The target was a CBM2 domain-containing protein from Catellatospora, or possibly one domain of it: MISVRVRNTGTAPLAWTVRIQLPQGATVDGDWEADRSGQDGVWTFTPERGDLAPGASLTFGFIGRRGQGDFPVTCTVNGVACQAD

The starting binder was an antibody Fv, with its heavy (HC) and light (LC) chains each numbered sequentially: VH: EVQLVESGGGLVQPGGSLRLSCAASGLTISSYSMSWVRQAPGKGLEWVSVFDAYGDTYNADSVKGRFTISRDNSKNTLYLQMNSLRAEDTAVYYCARILPTGDFDVWGQGTTVTVSS VL: DIQMTQSPSSLSASVGDRVTITCRASQSTNGLVNWYQQKPGKAPKLLIYAIYFLQSGVPSRFSGSGSGTDFTLTISSLQPEDFAIYYCQEFDKRTRMYTFGPGTKVDIK

Co-folded model of the target and the binder:
Amino acid sequence: MISVRVRNTGTAPLAWTVRIQLPQGATVDGDWEADRSGQDGVWTFTPERGDLAPGASLTFGFIGRRGQGDFPVTCTVNGVACQAD
Amino acid sequence: EVQLVESGGGLVQPGGSLRLSCAASGLTISSYSMSWVRQAPGKGLEWVSVFDAYGDTYNADSVKGRFTISRDNSKNTLYLQMNSLRAEDTAVYYCARILPTGDFDVWGQGTTVTVSS
Amino acid sequence: DIQMTQSPSSLSASVGDRVTITCRASQSTNGLVNWYQQKPGKAPKLLIYAIYFLQSGVPSRFSGSGSGTDFTLTISSLQPEDFAIYYCQEFDKRTRMYTFGPGTKVDIK
């Protein structure tokens, strides 16, 4: 079970997009609080609702098989690398 | 300890109205999706209504236009206003918390509504 | 509109039996199915969330599996306290509606 927190630290509504590349053999069997699209272990998550208000946070997540290698291979929010918690 | 306690059930005639309450303790209801689920005698579980964590409400088609879910955050209490009641609304009504993964992880013990002449 | 079916609708089993209950959704939306146990006169109790995960305090003889539209609850060795009705449930994130399966009754043989 993987959770991703998106936080709007700016002063304007944020149209966020999270892009996650998973290692070989990893799957996504289910997800919540985001719309998932993509293929071949590269998954894009977008808001189910409108833009994220200034100062607000949202947590979405997914489950599946871990696969082999680094998890994730890459993660970006609007092209900026995700921070590990 | 997280606890949900329903009240307000009773006997009511068809076409009547009733308001159910669900008092929460050990959780802040405004932080979660909160829901009503009912079970007619000898039947399965039927989802009725949700007040989601974003402030939006949704109803099952069977009750749409007749039932209204609401909450009072200062009292940490969820409500179900039931209007135009029908015999098929006879059930035990449960209050439950829904987590972001869509699971009903905390349930009350239910309150019984009987719609009969 | 998501419809859920469960198979079998009822079964009789002995203590120690392996029990398998299946749940089928008419459509796959977010892929998450949850499982509940209900005993007579009691509220439902969450057993399995998000297909696989045991709720705290649930015995390890319960397990969940599945993907897409087909999901399974397994009780590896049935115990006397496991005689109950079992429900699956899904959330349709497009309509924001929740749907329970019709239930599977597990009785003493």

All structures and outcomes here were computed rather than measured, and real binding may differ.

## Design 1

Lysine in place of HC Ala53, threonine in place of HC Asp56 and histidine in place of HC Gly102 likely left the binder on par with the running best, which remained the starting design. HC Lys53 gained a salt bridge to target Glu33, while HC Thr56 gave up the bridge to target Arg49, so the changes may have cancelled. The histidine made no lasting contact.

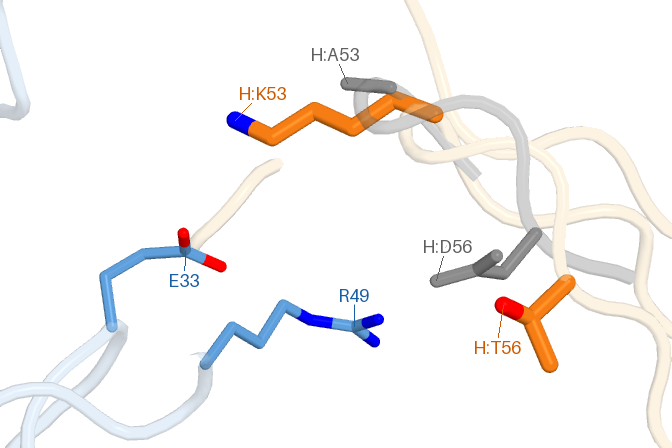
Lysine in place of HC Ala53 and threonine in place of HC Asp56, with old side chains gray, new ones orange, and target Glu33 and Arg49 blue. Only one of the repeated predictions is pictured each time, with dashes for its possible hydrogen bonds; a bond that most other predictions lack is treated as absent in the text.

## Design 2

With isoleucine in place of LC Tyr52 and asparagine in place of LC Lys93, predicted affinity fell far below the running best. The tyrosine had hydrogen-bonded to target Asp29 and rested against Ile63. The lysine had formed salt bridges with target Asp31 and Glu48, which neutral asparagine could not replace. The binder could not be placed reliably, leaving its new contacts unknown.

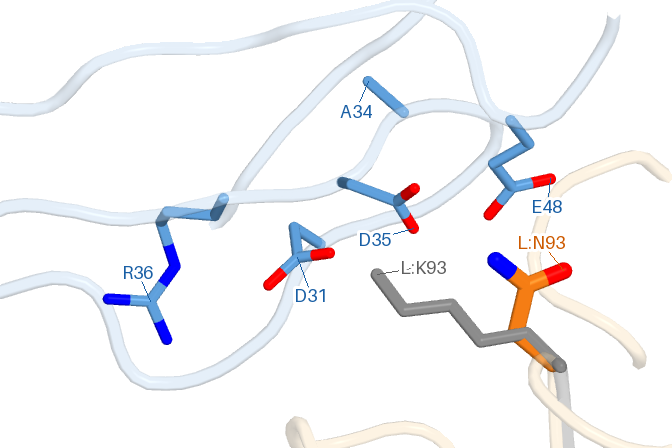
Asparagine in place of LC Lys93, overlaid on the earlier pose, with target Asp31, Ala34, Asp35, Arg36 and Glu48.

## Design 3

Per the model, leucine in place of HC Asp52 and arginine in place of HC Asp56 probably lowered affinity. Both aspartates had paired with target Arg49, and neither replacement held a contact. A hydrocarbon and a positive charge presumably made poor partners for that arginine. HC Tyr54 also lost its hydrogen bond to target Glu33.

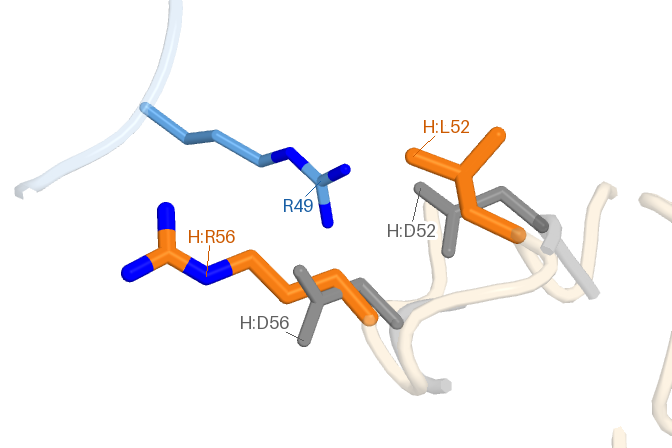
Leucine in place of HC Asp52 and arginine in place of HC Asp56, with target Arg49.

## Design 4

Arginine in place of HC Pro100 and serine in place of LC Asn30 gave a binder likely equal to the running best, and neither was kept. The arginine, like the proline, only grazed the target. Serine preserved the backbone-to-backbone hydrogen bond with target Asp31, suggesting that asparagine's additional bond there was dispensable.

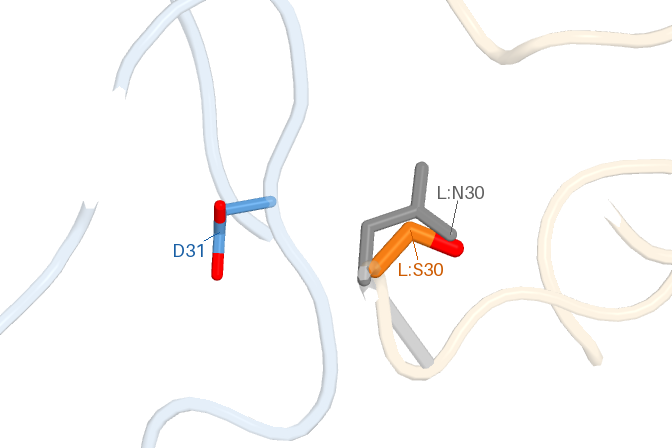
Serine in place of LC Asn30, with target Asp31.

## Design 5

With threonine in place of HC Pro100, asparagine in place of LC Tyr49 and arginine in place of LC Lys93, predicted affinity fell. LC Arg93 kept lysine's salt bridges and also reached target Asp35, while HC Thr100 stayed peripheral. LC Asn49 largely lost the ring's packing against target Met1, a possible cost that the extra charge pairing did not repay.

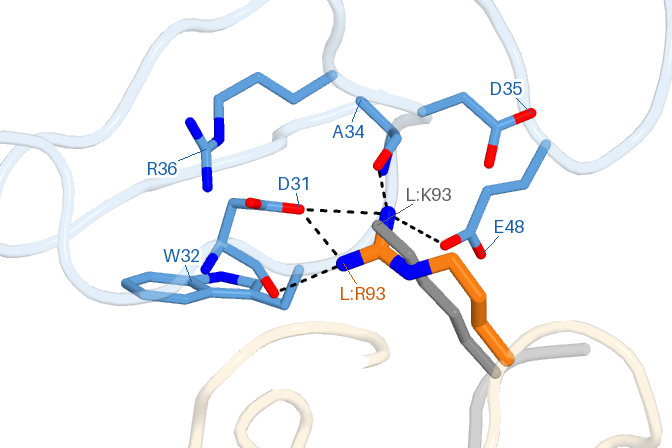
Arginine in place of LC Lys93, with target Asp31, Trp32, Ala34, Asp35, Arg36 and Glu48.

## Design 6

Per the model, valine in place of LC Leu32 and leucine in place of LC Lys93 probably lowered affinity sharply. No dependable pose emerged. LC Leu32 had nestled against target Gly30, Trp32 and Ile63, perhaps beyond valine's reach, and LC Leu93 offered no charge for target Asp31 and Glu48.

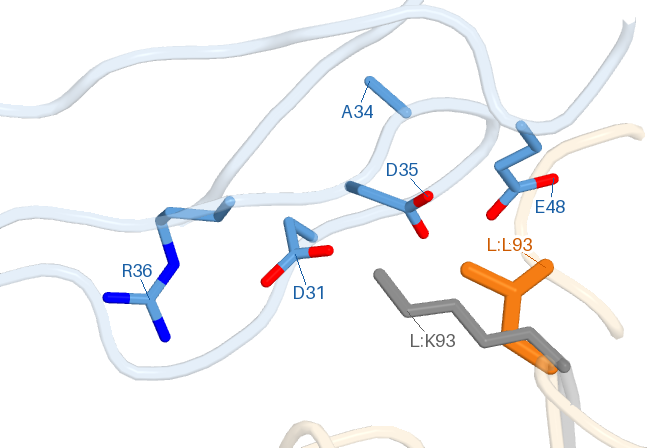
Leucine in place of LC Lys93, overlaid on the earlier pose, with target Asp31, Ala34, Asp35, Arg36 and Glu48.

## Design 7

Leucine in place of HC Tyr54 and aspartate in place of LC Asn30 likely made a poorer binder than the running best. Leucine still leaned on target Arg49 but lost tyrosine's contacts with Glu33 and Leu58. Aspartate traded hydrogen bonding to the backbone of target Asp31 for a salt bridge with Arg36. Either change could have hurt, as could the loss of LC Lys93's bridge to target Glu48.

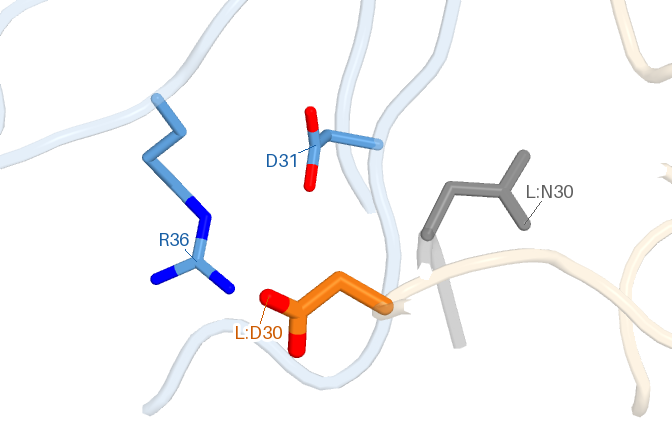
Aspartate in place of LC Asn30, with target Asp31 and Arg36.

## Design 8

With methionine in place of LC Ala50 and tyrosine in place of LC Arg96, predicted affinity fell steeply, and the pose became uncertain. The alanine had only brushed target Met1 and Ile63, where a longer side chain might have been crowded. The arginine had made a salt bridge with target Glu48, which tyrosine could not supply.

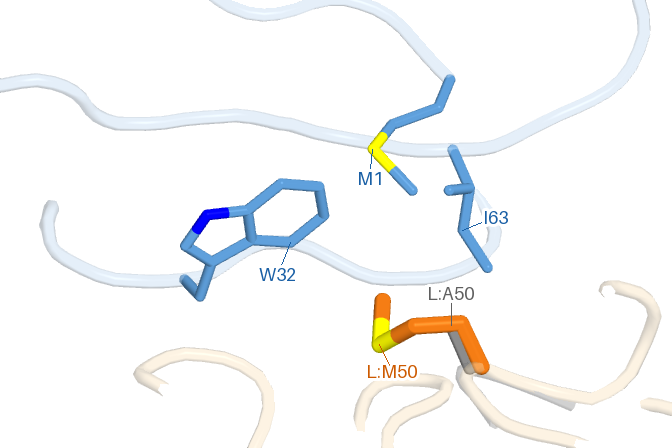
Methionine in place of LC Ala50, with target Met1, Trp32 and Ile63.

## Design 9

Per the model, asparagine in place of HC Asp56, alanine in place of HC Thr101 and lysine in place of LC Arg96 probably weakened binding greatly. The original residues had engaged target Arg49, Trp32 and Glu48, respectively. Keeping a positive charge at LC position 96 did not protect this combination, and without a trustworthy pose the cause stayed unclear.

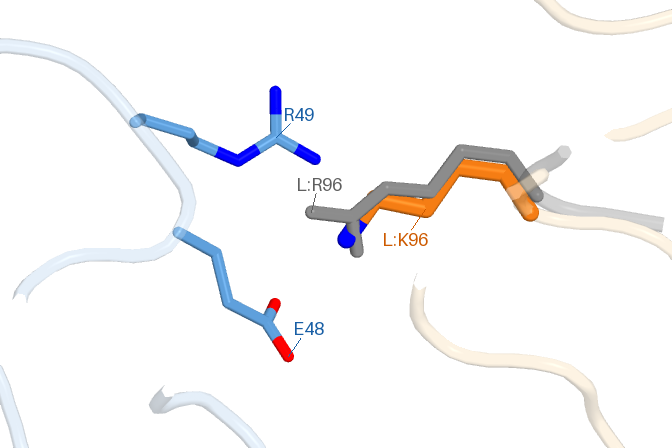
Lysine in place of LC Arg96, overlaid on the earlier pose, with target Glu48 and Arg49.

## Design 10

Aspartate in place of LC Asn30, alanine in place of LC Tyr52 and tyrosine in place of LC Arg96 likely made a far poorer binder. Its position on the target was unresolved. Plausible costs were an acid near target Asp31, a missing ring beside Asp29 and Ile63, and a missing charge opposite Glu48.

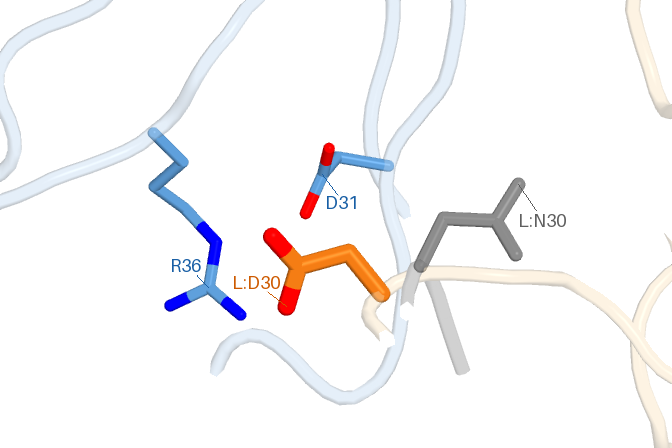
Aspartate in place of LC Asn30, overlaid on the earlier pose, with target Asp31 and Arg36.

## Design 11

With leucine in place of HC Tyr54, isoleucine in place of HC Thr101 and serine in place of LC Asn30, predicted affinity stayed level, so the start remained the running best. Isoleucine maintained packing against target Trp32, and serine kept the backbone bond to target Asp31. HC Leu54 again lost the hydrogen bond to target Glu33, hinting that LC Asp30 had been the greater liability in design 7.

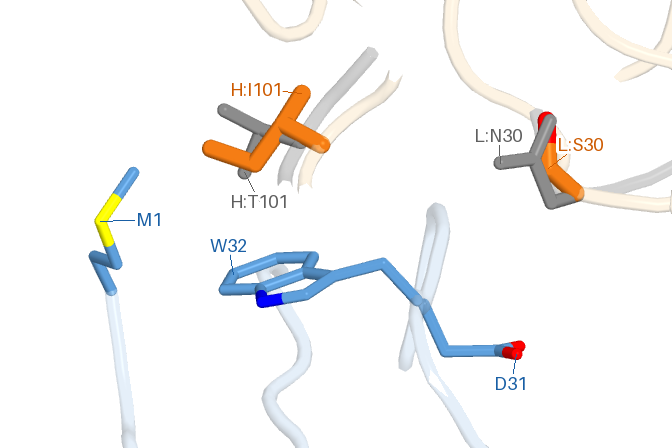
Serine in place of LC Asn30 and isoleucine in place of HC Thr101, with target Met1, Asp31 and Trp32.

## Design 12

Per the model, lysine in place of HC Ala53, threonine in place of HC Asp56 and leucine in place of LC Phe53 probably boosted affinity, and this became the running best. The HC substitutions again exchanged a salt bridge to target Arg49 for one to Glu33. LC Leu53 covered target Met1 and Ile63 as phenylalanine had, while LC Tyr52 settled against target Asp29, and LC Leu32 and LC Ile51 eased off target Ile63. Comparison with design 1 pointed toward the leucine, although that design had also carried HC His102.

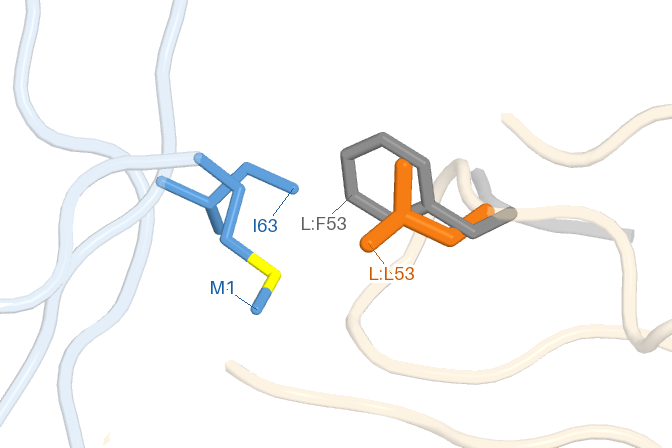
Leucine in place of LC Phe53, with target Met1 and Ile63.

## Design 13

Arginine in place of HC Pro100, arginine in place of LC Gly31 and leucine in place of LC Arg96 likely gave a poorer binder than the new running best. HC Arg100 lay against target Trp32 rather than Glu33, and LC Arg31 merely skimmed target Asp29. The likelier costs were the lost salt bridge to target Glu48 and the loss of LC Asn30's backbone bond to target Asp31.

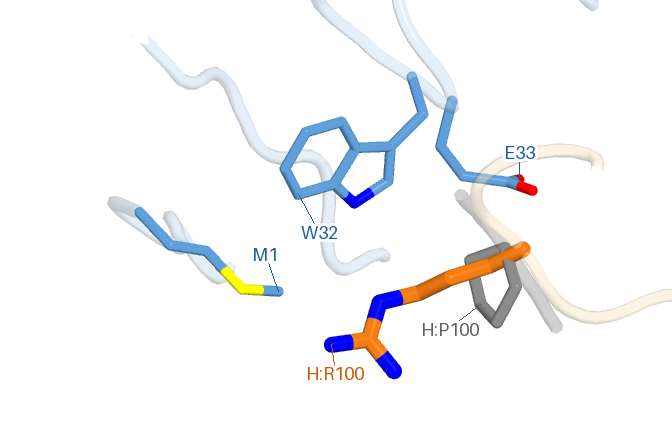
Arginine in place of HC Pro100, with target Met1, Trp32 and Glu33.

## Design 14

With valine in place of HC Lys53, methionine in place of LC Leu32 and valine in place of LC Ile51, predicted affinity plunged, and no reliable complex emerged. The charge facing target Glu33 was gone. The LC substitutions stayed hydrophobic but reshaped side chains that had fitted against target Asp29, Gly30 and Trp32, so shape may have mattered too.

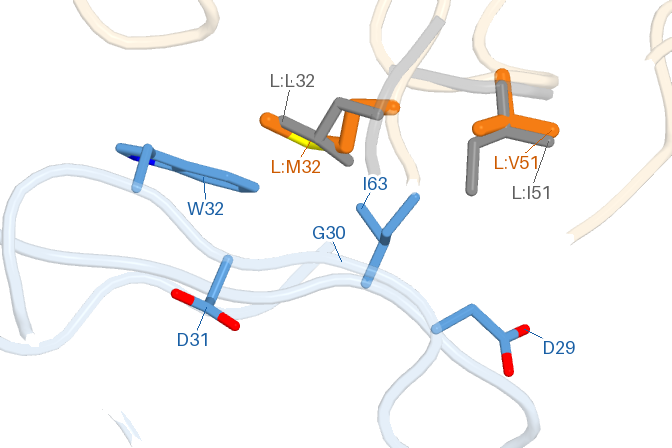
Methionine in place of LC Leu32 and valine in place of LC Ile51, with target Asp29, Gly30, Asp31, Trp32 and Ile63.

## Design 15

Per the model, asparagine in place of HC Ser33 and glutamine in place of HC Leu99 probably raised affinity, and both were carried forward. Neither position touched the target consistently before or after, so direct contacts did not explain the gain. HC Thr56 acquired a hydrogen bond to target Arg49, possibly through an adjustment of the loops.

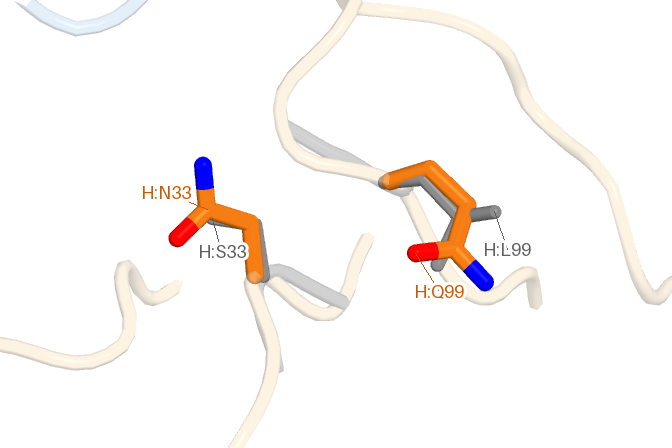
Asparagine in place of HC Ser33 and glutamine in place of HC Leu99, with no target residue close enough to draw.

## Design 16

Aspartate in place of LC Leu32, glycine in place of LC Leu53 and lysine in place of LC Arg96 likely made a much poorer binder, with no convincing pose. Presumably a charge was unwelcome against target Trp32, and glycine left target Met1 and Ile63 uncovered. The shorter lysine may also have reached target Glu48 less well.

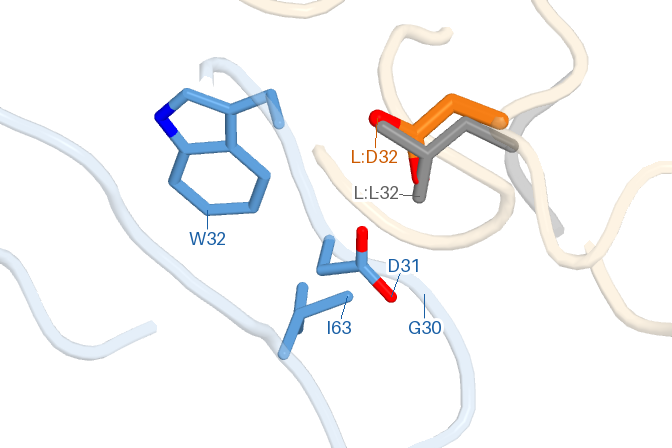
Aspartate in place of LC Leu32, overlaid on the earlier pose, with target Gly30, Asp31, Trp32 and Ile63.

## Design 17

With threonine in place of HC Tyr58, histidine in place of HC Gly102 and glycine in place of LC Asn30, predicted affinity rose, giving a new running best. Glycine held the backbone bond to target Asp31 without needing a side chain. Threonine dropped a glancing contact with target Arg49, and histidine lightly met target Trp32 and Glu33. These small shifts did not clearly explain the improvement.

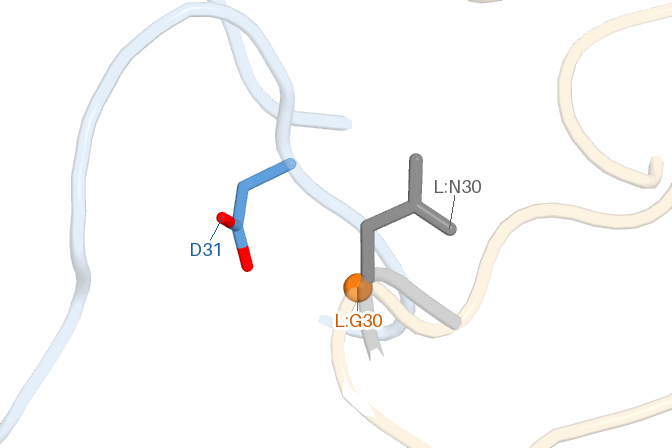
Glycine in place of LC Asn30, with target Asp31.

## Design 18

Per the model, asparagine in place of LC Gly30, histidine in place of LC Gly31 and valine in place of LC Ala50 probably lowered affinity. Valine gained packing against target Trp32 and Ile63, but histidine made only faint contacts, and the backbone bond to target Asp31 disappeared. Because LC Asn30 had supported that bond earlier, the other, bulkier replacements may have displaced the loop.

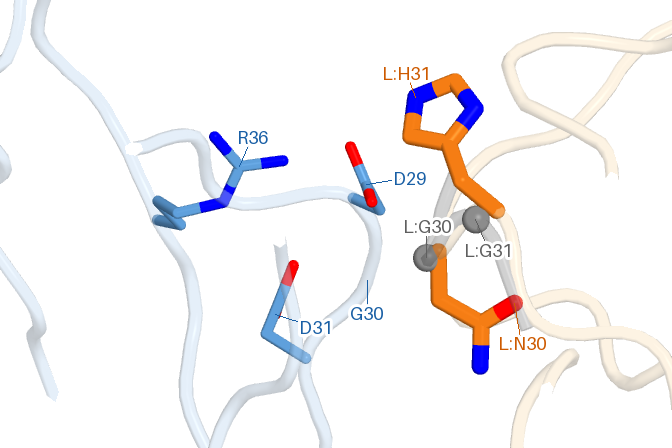
Asparagine in place of LC Gly30 and histidine in place of LC Gly31, with target Asp29, Gly30, Asp31 and Arg36.

## What the predictions favored

Design 17 was the overall best, predicted to bind far better than the start, with moderate confidence in its interface: VH: EVQLVESGGGLVQPGGSLRLSCAASGLTISSYNMSWVRQAPGKGLEWVSVFDKYGTTTNADSVKGRFTISRDNSKNTLYLQMNSLRAEDTAVYYCARIQPTHDFDVWGQGTTVTVSS VL: DIQMTQSPSSLSASVGDRVTITCRASQSTGGLVNWYQQKPGKAPKLLIYAIYLLQSGVPSRFSGSGSGTDFTLTISSLQPEDFAIYYCQEFDKRTRMYTFGPGTKVDIK

It carried Asn33, Lys53, Thr56, Thr58, Gln99 and His102 in the HC, and Gly30 and Leu53 in the LC.

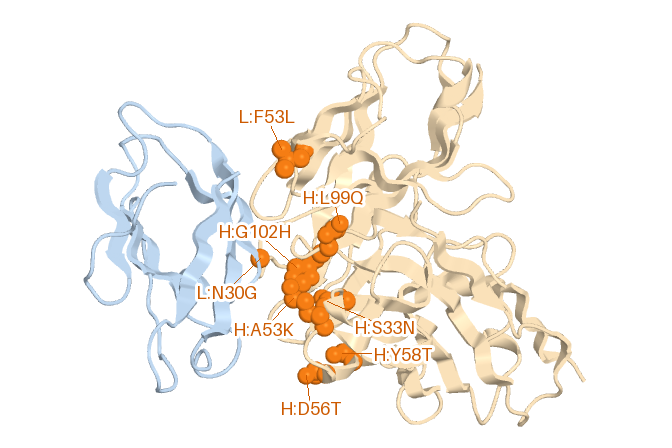
The whole final complex, with the target pale blue, the binder pale orange and side chains that differ from the start as orange spheres.

The predictions favored matched charges, with LC Lys93 at target Asp31, LC Arg96 at target Glu48 and HC Asp52 at target Arg49. Hydroxyl-bearing side chains added hydrogen bonds, from HC Tyr54 to target Glu33, HC Thr56 to target Arg49 and LC Tyr52 to target Asp29. HC Lys53 remained, although its salt bridge was not among the final contacts.

For packing, they favored aliphatic side chains, with LC Leu32 against target Gly30 and Trp32, LC Ile51 against target Asp29, and LC Leu53 against target Met1 and Ile63. Threonine or isoleucine at HC position 101 suited target Trp32. At LC position 30, the backbone bond to target Asp31 seemed to matter most, and glycine, serine and asparagine could each support it.

The predictions disfavored every design that broke that bond, put an acid at LC position 30, or stripped both HC aspartates from target Arg49. The same held for replacing LC Leu32, LC Tyr52, LC Lys93 or LC Arg96. Those substitutions always came with others, so individual blame stayed uncertain, but these were the residues the predictions most favored leaving alone.